User: I'd like to learn what makes a binder better against this target, a sulfur relay protein of the DsrH/TusB family from Kangiella, possibly just one domain of it. The binder is a nanobody.
Target sequence: MKTLYILNNPQLFNQCSSAMNEEDALLLIENAVLLSDQLEPRPNYFVLEEDLIARGLNNNLEWQTKNYEGFVQLTLDCDKSVSWL
Starting nanobody: QVQLVESGGGLVQAGGSLRLSCAASGYISRILGMGWYRQAPGKERELVAGIMVRSGSTYYADSVKGRFTISRDNAKNTVYLQMNSLKPEDTAVYYCAALVDLGDVLLYWGQGTQVTVSS

Predicted starting complex, target first:
């Protein structure tokens, strides 16, 4: 089972990550995109491009970005999703 | 629950315009994004345009950039797809879709509306 975790609150990252299995995916949205500047990238970690741009963080980050199409595709690729707000 | 009702499809000549509407009802405060997909006969359903509700950021497929515009009326919870310079290749059933957060994020679909572009 592969779960998409959607995080918008950077203060909840430790709780969110502790709930994840290795096969799960993480998408940072809204203010949580700030974590992409602080944490090491992983193959299953993604950040929403639109929210990076809105915060002036669209530089050459090592994190994988997703736009709206990518967000939709992540929800379809995972068996379920959980909002960690 | 979220319900999506599309309207505005029809028959139009190549080069013409149509405006599609999608009205959302139910738990509309839980909608994260809305968009339009299309499916031509014998083809897979493809994302055409999308809009993130809170940021207003938009996405367009390369095949429609510069011709289609997605917009949202916040007061009515309605999403529009303005389709200009229509081509026969745009002929498809157009579906409204919404990403909805009900503790689990799910993609909800409308019933579809036919757009036919004659040459």
């Amino acid at each position: 089972m592969k779960t998409l975790y959607i995080l918008n609150n950077p203060q909840l990252f430790n709780q969110c990550s502790s709930a994840m299995n290795e096969e799960d995916a993480l998408l940072l949205i809204e203010n949580a995109v700030l974590l992409s500047d602080q944490l090491e990238p992983r193959p299953n970690y993604f950040v929403l491009e639109e929210d990076l741009i809105a915060r002036g963080l669209n530089n050459n980050l090592e994190w994988q970005t997703k736009n709206y199409e990518g967000f939709v595709q992540l929800t379809l690729d995972c068996d379920k999703s959980v909002s960690w707000l | 629950q979220v319900q999506l009702v599309e309207s505005g499809g029809g028959l139009v000549q190549a080069g013409g315009s149509l405006r599609l509407s999608c009205a959302a009802s139910g738990y509309i405060s839980r909608i994260l994004g809305m968009g339009w997909y299309r499916q031509a006969p014998g083809k897979e359903r493809e994302l055409v345009a999308g809009i993130m509700v809170r940021s207003g950021s938009t996405y367009y497929a390369d095949s429609v950039k510069g011709r289609f515009t997605i917009s949202r009326d916040n007061a009515k919870n309605t999403v529009y797809l303005q389709m200009n310079s229509l081509k026969p290749e745009d002929t498809a059933v157009y579906y409204c879709a919404a990403l909805v957060d009900l503790g689990d994020v799910l993609l909800y679909w409308g019933q579809g509306t036919q757009v036919t572009v004659s040459s």
How does the starting design sit?

Expert: It lies across a patch built from the target's helices, one strand edge and nearby loops. Every structure and every binding effect we discuss is a computer prediction; nothing has been measured, so real binding remains unknown. Residues are numbered sequentially along each chain, not by an antibody scheme.

In the model, the binder's Leu47, Met52, Tyr59 and Leu99 gather around the target's Tyr68, with Met52 and Leu99 also reaching Phe71. Arg54 in CDR2 pairs with the target's Glu30, and Ser57 rests against Glu50. In CDR3, Asp101 hydrogen-bonds to Ser83, Asp104 to Ser81, and Val105 sits against Ile6 while its backbone bonds to Ser81.

User: The first round is D101Y, in CDR3. Would you call it a gain or a loss for binding?

Expert: Seemingly a loss, by prediction, so the working design stays as it was. Asp101 hydrogen-bonds to the target's Ser83, and the model finds no reliable placement for Tyr101. A likely reason is that a bulky aromatic ring replaces a small, charged side chain that was already well used.

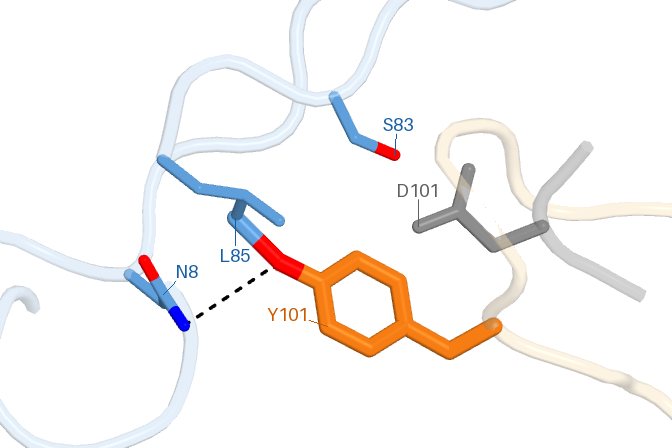
D101Y beside the target's Asn8, Ser83 and Leu85, with the old side chain in gray, the new one in orange and target residues in blue. These views use one predicted model apiece and draw its polar contacts as dashes; the text counts only contacts that most of the models share.

User: Next is S57A, in CDR2. Might it be expected to bind more poorly?

Expert: No; predicted binding is about the same, and the change isn't carried forward. Ser57 lies against the target's Glu50, while Ala57 has no dependable modelled position. Both side chains are small, so perhaps little was at stake in swapping one for the other.

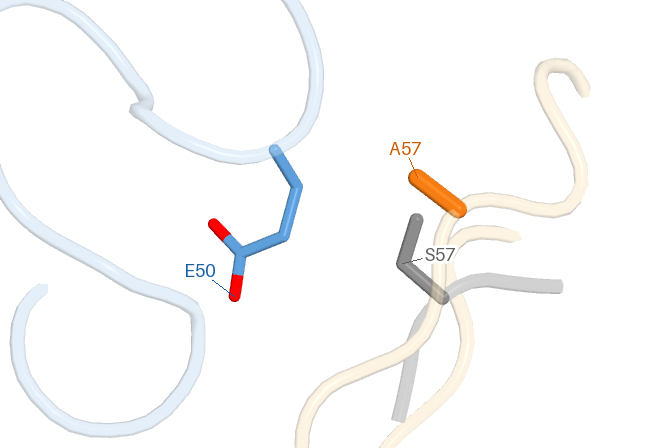
S57A beside the target's Glu50.

User: Now L99R, in CDR3. Does it raise, lower or preserve binding?

Expert: It lowers it, according to the prediction, and the working design is unchanged. Leu99 nestles among the target's Tyr68, Phe71 and Val72. Arg99 can't be placed with confidence, probably because a charged side chain suits such a largely greasy setting poorly.

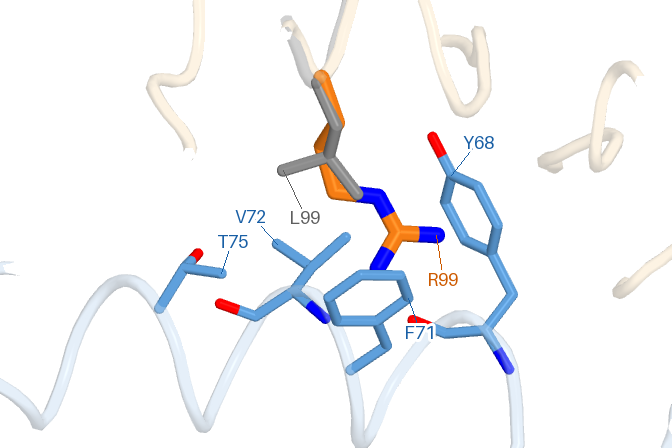
L99R, laid onto the earlier design's pose, near the target's Tyr68, Phe71, Val72 and Thr75.

User: What about G50L in CDR2: a gain or a loss?

Expert: Seemingly a loss, in the computed ranking, and the change is dropped. Gly50 only grazes the target's Tyr68, and the model gives Leu50 no trustworthy position. The inference is about size: glycine has no side chain, and leucine may need room that isn't there.

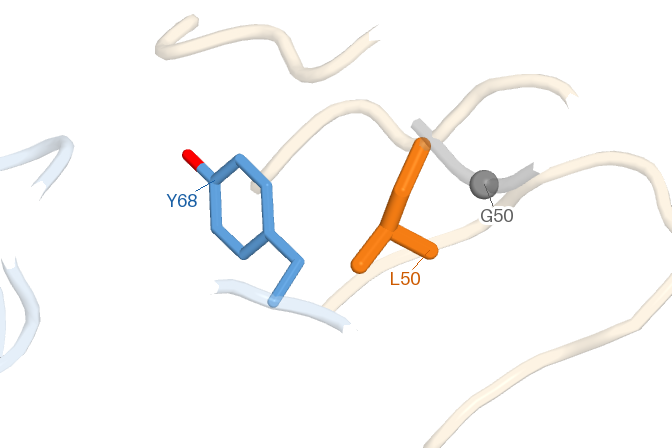
G50L beside the target's Tyr68.

User: The next change is I31L, in CDR1. Would you expect poorer binding?

Expert: No; binding is predicted to be similar, and the working design stays put. Neither Ile31 nor Leu31 keeps a lasting contact with the target. Two greasy side chains of equal size trading places away from the contacts would plausibly matter little.

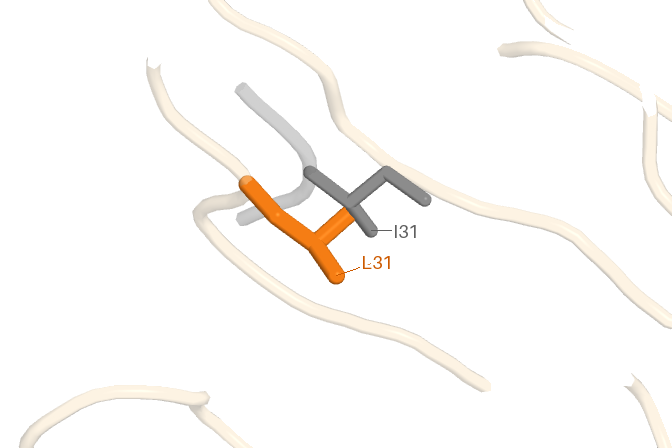
I31L, with no target residue close enough to be drawn.

User: This round has two changes in CDR3, L99V and V105H. Do they raise, lower or preserve binding?

Expert: Together they lower it, the prediction says, so neither is kept. Leu99 covers the target's Tyr68, Phe71 and Val72; Val105 touches Ile6, and its backbone bonds to Ser81. Neither replacement is confidently placed. Valine is smaller than leucine, and histidine more polar than valine, so both may fill greasy space less well, but the round can't divide the blame.

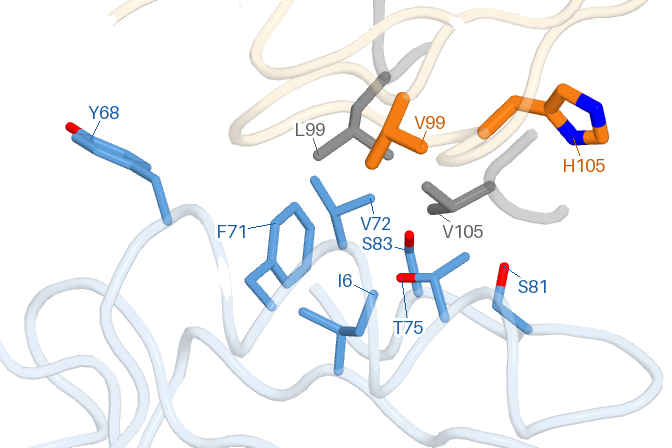
L99V and V105H near the target's Ile6, Tyr68, Phe71, Val72, Thr75, Ser81 and Ser83.

User: Next comes L32Y, in CDR1. Gain or loss?

Expert: Seemingly a gain, and a large one by prediction; Tyr32 joins the working design. Leu32 merely brushed the target's Phe71. Tyr32 lies against both Ile29 and Phe71 and hydrogen-bonds to Ser83, which fits a side chain that is both aromatic and polar at its tip.

The neighbours shift too. The binder's Arg30 now pairs with the target's Glu30, and the backbone bond to Tyr68 passes from Met34 to Gly35.

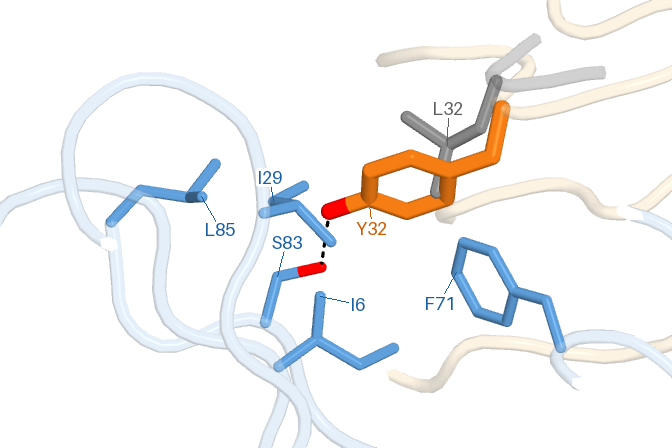
L32Y near the target's Ile6, Ile29, Phe71, Ser83 and Leu85.

User: With Tyr32 in place, G50L comes up again. Might it bind more poorly than the new working design?

Expert: Yes, much poorer binding is expected, and Gly50 remains. It still makes only a glancing contact with the target's Tyr68, and Leu50 again has no reliable modelled position. The same inference holds as before: added bulk seems unwelcome here.

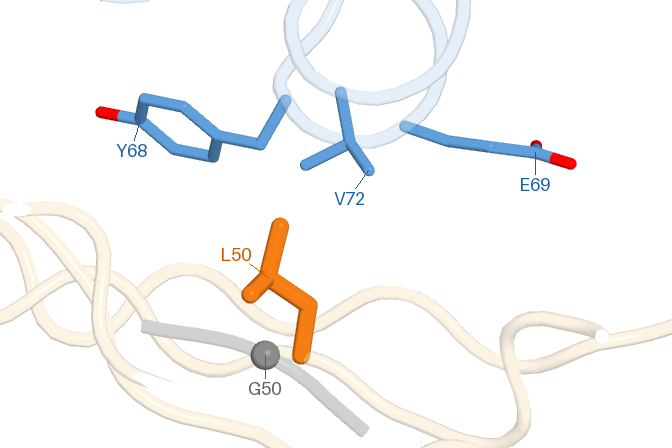
G50L near the target's Tyr68, Glu69 and Val72.

User: Then G35K, in CDR1. Does it raise, lower or preserve binding?

Expert: It lowers it sharply, in the model's estimate, and the working design doesn't change. Gly35 offers its backbone to the target's Tyr68 for a hydrogen bond. With Lys35 the model commits to no placement, so that bond can't be counted on. A long, charged side chain where there was none is the probable trouble.

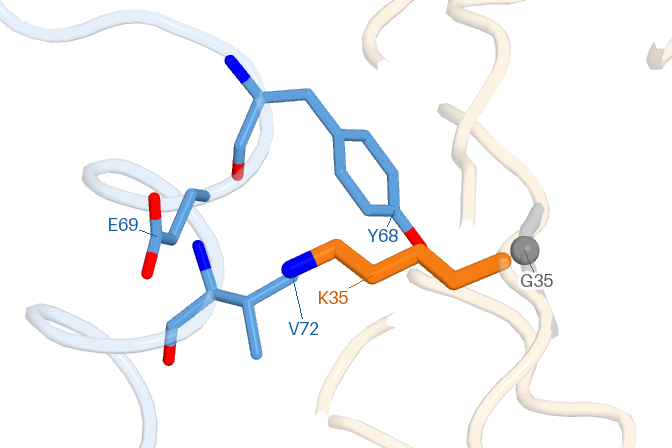
G35K, laid onto the earlier design's pose, near the target's Tyr68, Glu69 and Val72.

User: The next round tries I51P, in CDR2. A gain or a loss?

Expert: Seemingly a large loss, as predicted, so Ile51 is kept. Its own contact with the target's Tyr68 is slight, and Pro51 isn't placed with any certainty. Since proline stiffens the backbone, the harm may come through the shape of the loop more than through a lost contact.

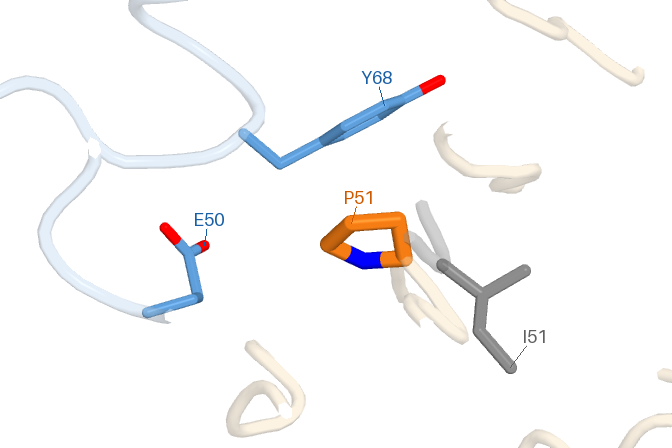
I51P near the target's Glu50 and Tyr68.

User: What of L107F, late in CDR3? Would you expect poorer binding?

Expert: Yes, poorer binding is expected, and the change is set aside. Yet Leu107 and Phe107 both rest on the target's Val72 and Leu76. The listed contacts don't explain the drop; phenylalanine's larger ring may simply fit less comfortably.

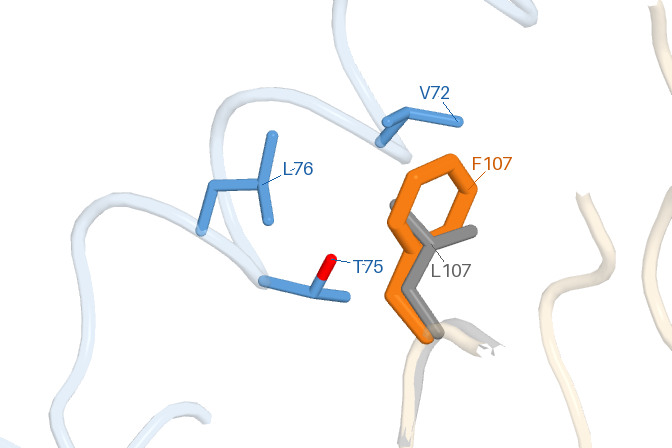
L107F near the target's Val72, Thr75 and Leu76.

User: V105I is another CDR3 change. Does it raise, lower or preserve binding?

Expert: It lowers it, by prediction, and Val105 stays. Both side chains touch the target's Ile6 and Ser81, and a backbone hydrogen bond to Ser81 persists in some form. Elsewhere, Tyr32 loses its hydrogen bond to Ser83. Whether that loss or isoleucine's slight extra bulk matters more, the contacts can't say.

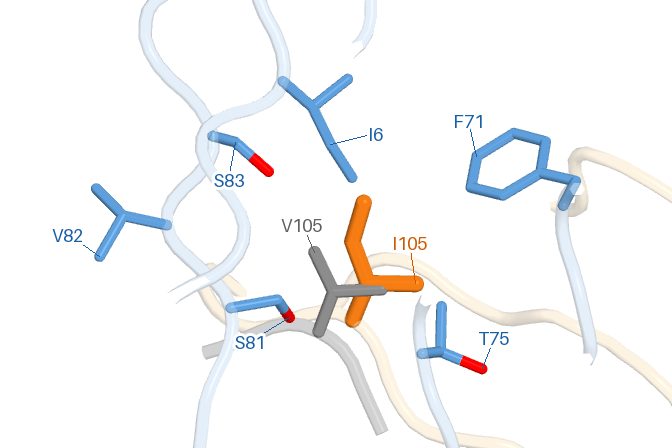
V105I near the target's Ile6, Phe71, Thr75, Ser81, Val82 and Ser83.

User: Now Y59R, in CDR2. Gain or loss?

Expert: Seemingly neither; the prediction is a wash, and the working design keeps Tyr59. That tyrosine leans on the target's Glu69 and hydrogen-bonds to it. Arg59 turns up against Asn67 instead, with no salt bridge to Glu69, while Ala97's backbone gains a bond to Tyr68. Perhaps the new contacts roughly offset the lost ones.

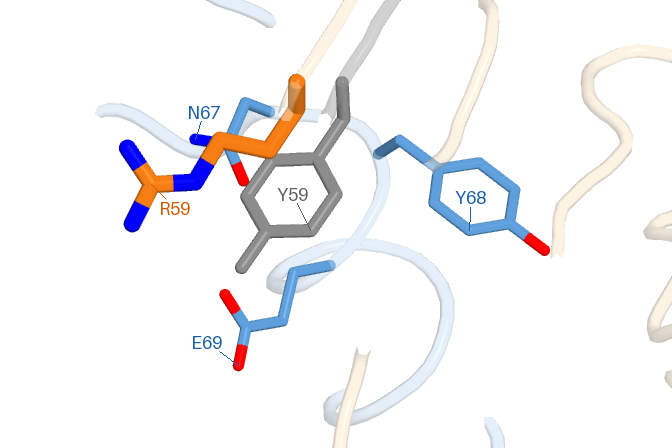
Y59R near the target's Asn67, Tyr68 and Glu69.

User: Here two CDR2 changes come together, G50I and M52D. Might the pair bind more poorly?

Expert: Yes, far poorer binding is expected, and neither is adopted. Gly50 just skims the target's Tyr68, whereas Met52 covers Glu50, Tyr68 and Phe71. Neither new side chain has a confident position. Bulk at 50 and a negative charge near the target's Glu50 are both plausible culprits, but they were not tested apart.

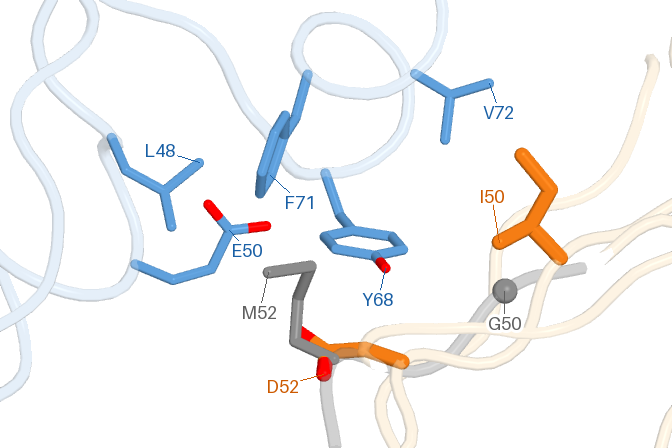
G50I and M52D near the target's Leu48, Glu50, Tyr68, Phe71 and Val72.

User: The next change is G103A, in CDR3. Does it raise, lower or preserve binding?

Expert: It lowers it, on the computed ranking, and Gly103 is retained. Its light touch on the target's Val82 and Ser83 disappears with Ala103, although neighbouring Asp104 gains a hydrogen bond to the backbone of Ser81. That gain evidently doesn't compensate; alanine's lower flexibility may be part of the reason.

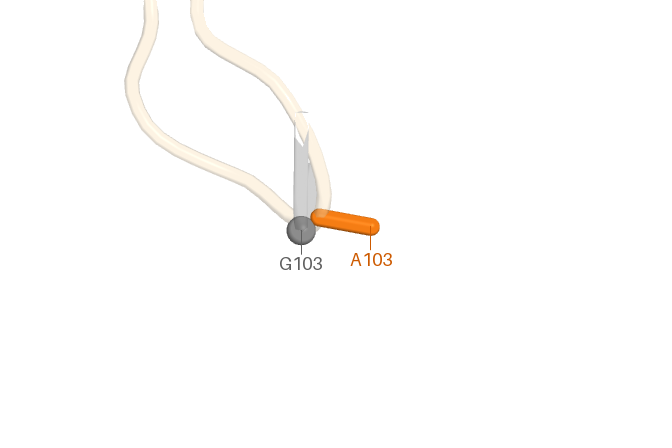
G103A, with no target residue close enough to be drawn.

User: Position 57 returns with S57L. Gain or loss?

Expert: Seemingly a gain, by prediction, and Leu57 enters the working design. Serine and leucine both lie against the target's Glu50, but leucine is larger and can cover more of it, a likely advantage. Nearby, Ser55's backbone gains a hydrogen bond to Glu50. On the other side of the ledger, Tyr32 loses its bond to Ser83 and Met52 its contact with Phe71.

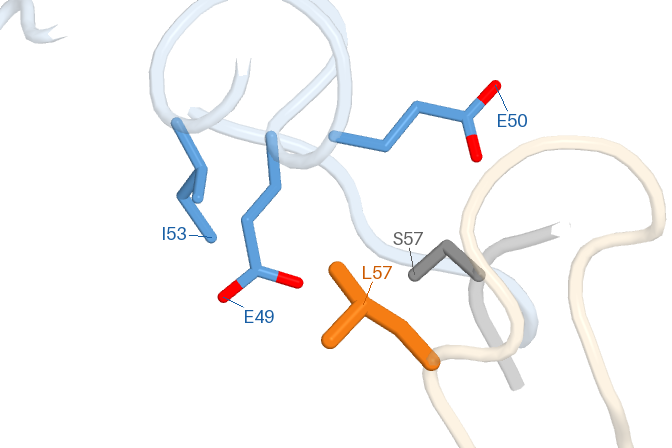
S57L near the target's Glu49, Glu50 and Ile53.

User: I51P is tried again, now with Leu57 present. Would you expect poorer binding?

Expert: Yes, far poorer binding is expected, and Ile51 stays. This time Pro51 is placed, with the same faint contact to the target's Tyr68 that Ile51 has. But Ser55 loses its hydrogen bonds to Glu50, and Met52 its contact with Leu48. Leu99's added contacts with Tyr68 and Val72 don't rescue it. A stiffer backbone disturbing the rest of CDR2 would fit both rounds.

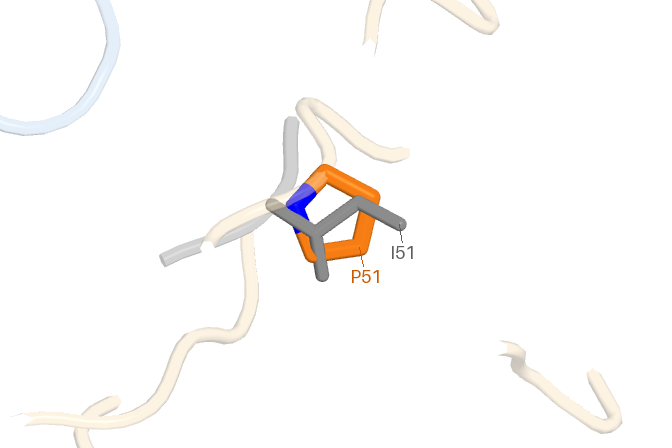
I51P in the later working design, with no target residue close enough to be drawn.

User: Next is a CDR3 pair, D104N and L106K. Do they raise, lower or preserve binding?

Expert: Together they raise it, the model predicts, and both are carried forward. Asp104 had been only skimming the target's Ser81; Asn104 hydrogen-bonds to both its side chain and its backbone. Leu106 had no lasting contact, and Lys106 just reaches Thr75. Asparagine's uncharged, polar side chain suits serine well, but the round doesn't show which change earned the gain.

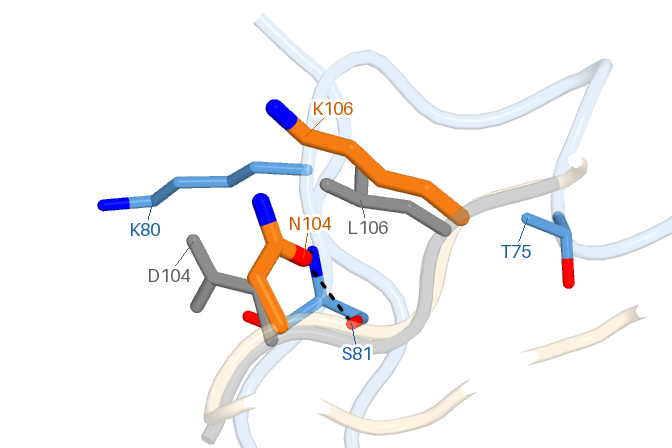
D104N and L106K near the target's Thr75, Lys80 and Ser81.

User: And A97G, at the start of CDR3: gain or loss?

Expert: Seemingly a gain, by prediction, so Gly97 is adopted. Both residues make only a marginal contact with the target's Tyr68. The differences lie elsewhere: Tyr37 gains a hydrogen bond to Tyr68 and Asn104 settles against Lys80, while Arg30 loses its salt bridge to the target's Glu30. Glycine's smaller size may allow that resettling, though this is tentative.

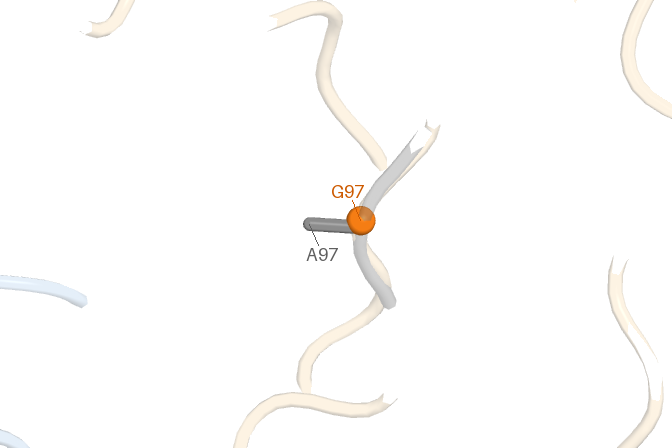
A97G, with no target residue close enough to be drawn.

User: So which design ends up best, and how does it hold the target?

Expert: The last working design, with Tyr32, Leu57, Gly97, Asn104 and Lys106, is predicted to bind far better than the start.
Final design: QVQLVESGGGLVQAGGSLRLSCAASGYISRIYGMGWYRQAPGKERELVAGIMVRSGLTYYADSVKGRFTISRDNAKNTVYLQMNSLKPEDTAVYYCGALVDLGNVKLYWGQGTQVTVSS
Its modelled interface is confident. Tyr32 rests on the target's Phe71, and Leu99 on Phe71, Val72 and Thr75. Arg54 pairs with Glu30 and Asp51, Ser55 hydrogen-bonds to Glu50, and Asp101 and Asn104 bond to Ser83 and Ser81.

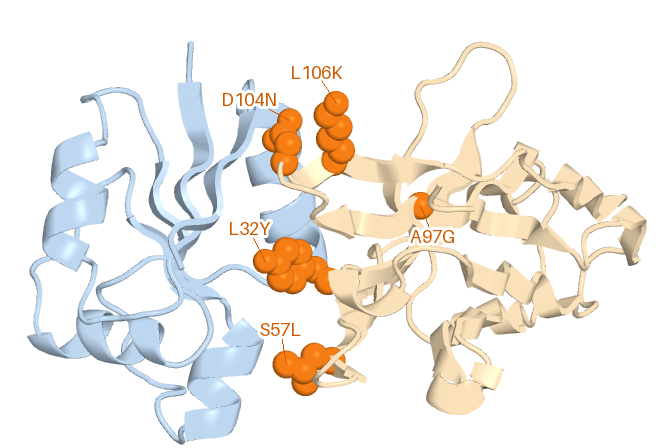
The whole final complex, with the target in pale blue, the binder in pale orange, and the side chains that differ from the start as orange spheres.

User: What, then, does this target want from a binder?

Expert: The predictions favor a greasy core with polar contacts around it. Facing the target's Tyr68, Phe71, Val72 and Leu76, they favor leucine at 99 and 107: arginine at 99 and phenylalanine at 107 both lose ground. An aromatic residue with a hydroxyl does well at 32. Valine suits 105, where even isoleucine ranks lower; histidine there was tested only alongside L99V.

Near the target's acidic residues, Arg54 supplies a fitting positive charge, though it was never varied. At 57, by Glu50, leucine beats serine, while alanine merely matches it. Keeping Met52 looks sensible, but aspartate there was tried only together with G50I.

Toward Ser81 and Ser83, small polar side chains fit: Asp101 outranks tyrosine, and Asn104 looks good, with its credit shared with Lys106.

Where the backbone runs close, small is safer. Keep glycine at 35, 50 and 103, and prefer it at 97. Avoid proline at 51, which fares badly in two different backgrounds. Positions 31 and 59 seem more forgiving, at least toward the single replacement tried at each.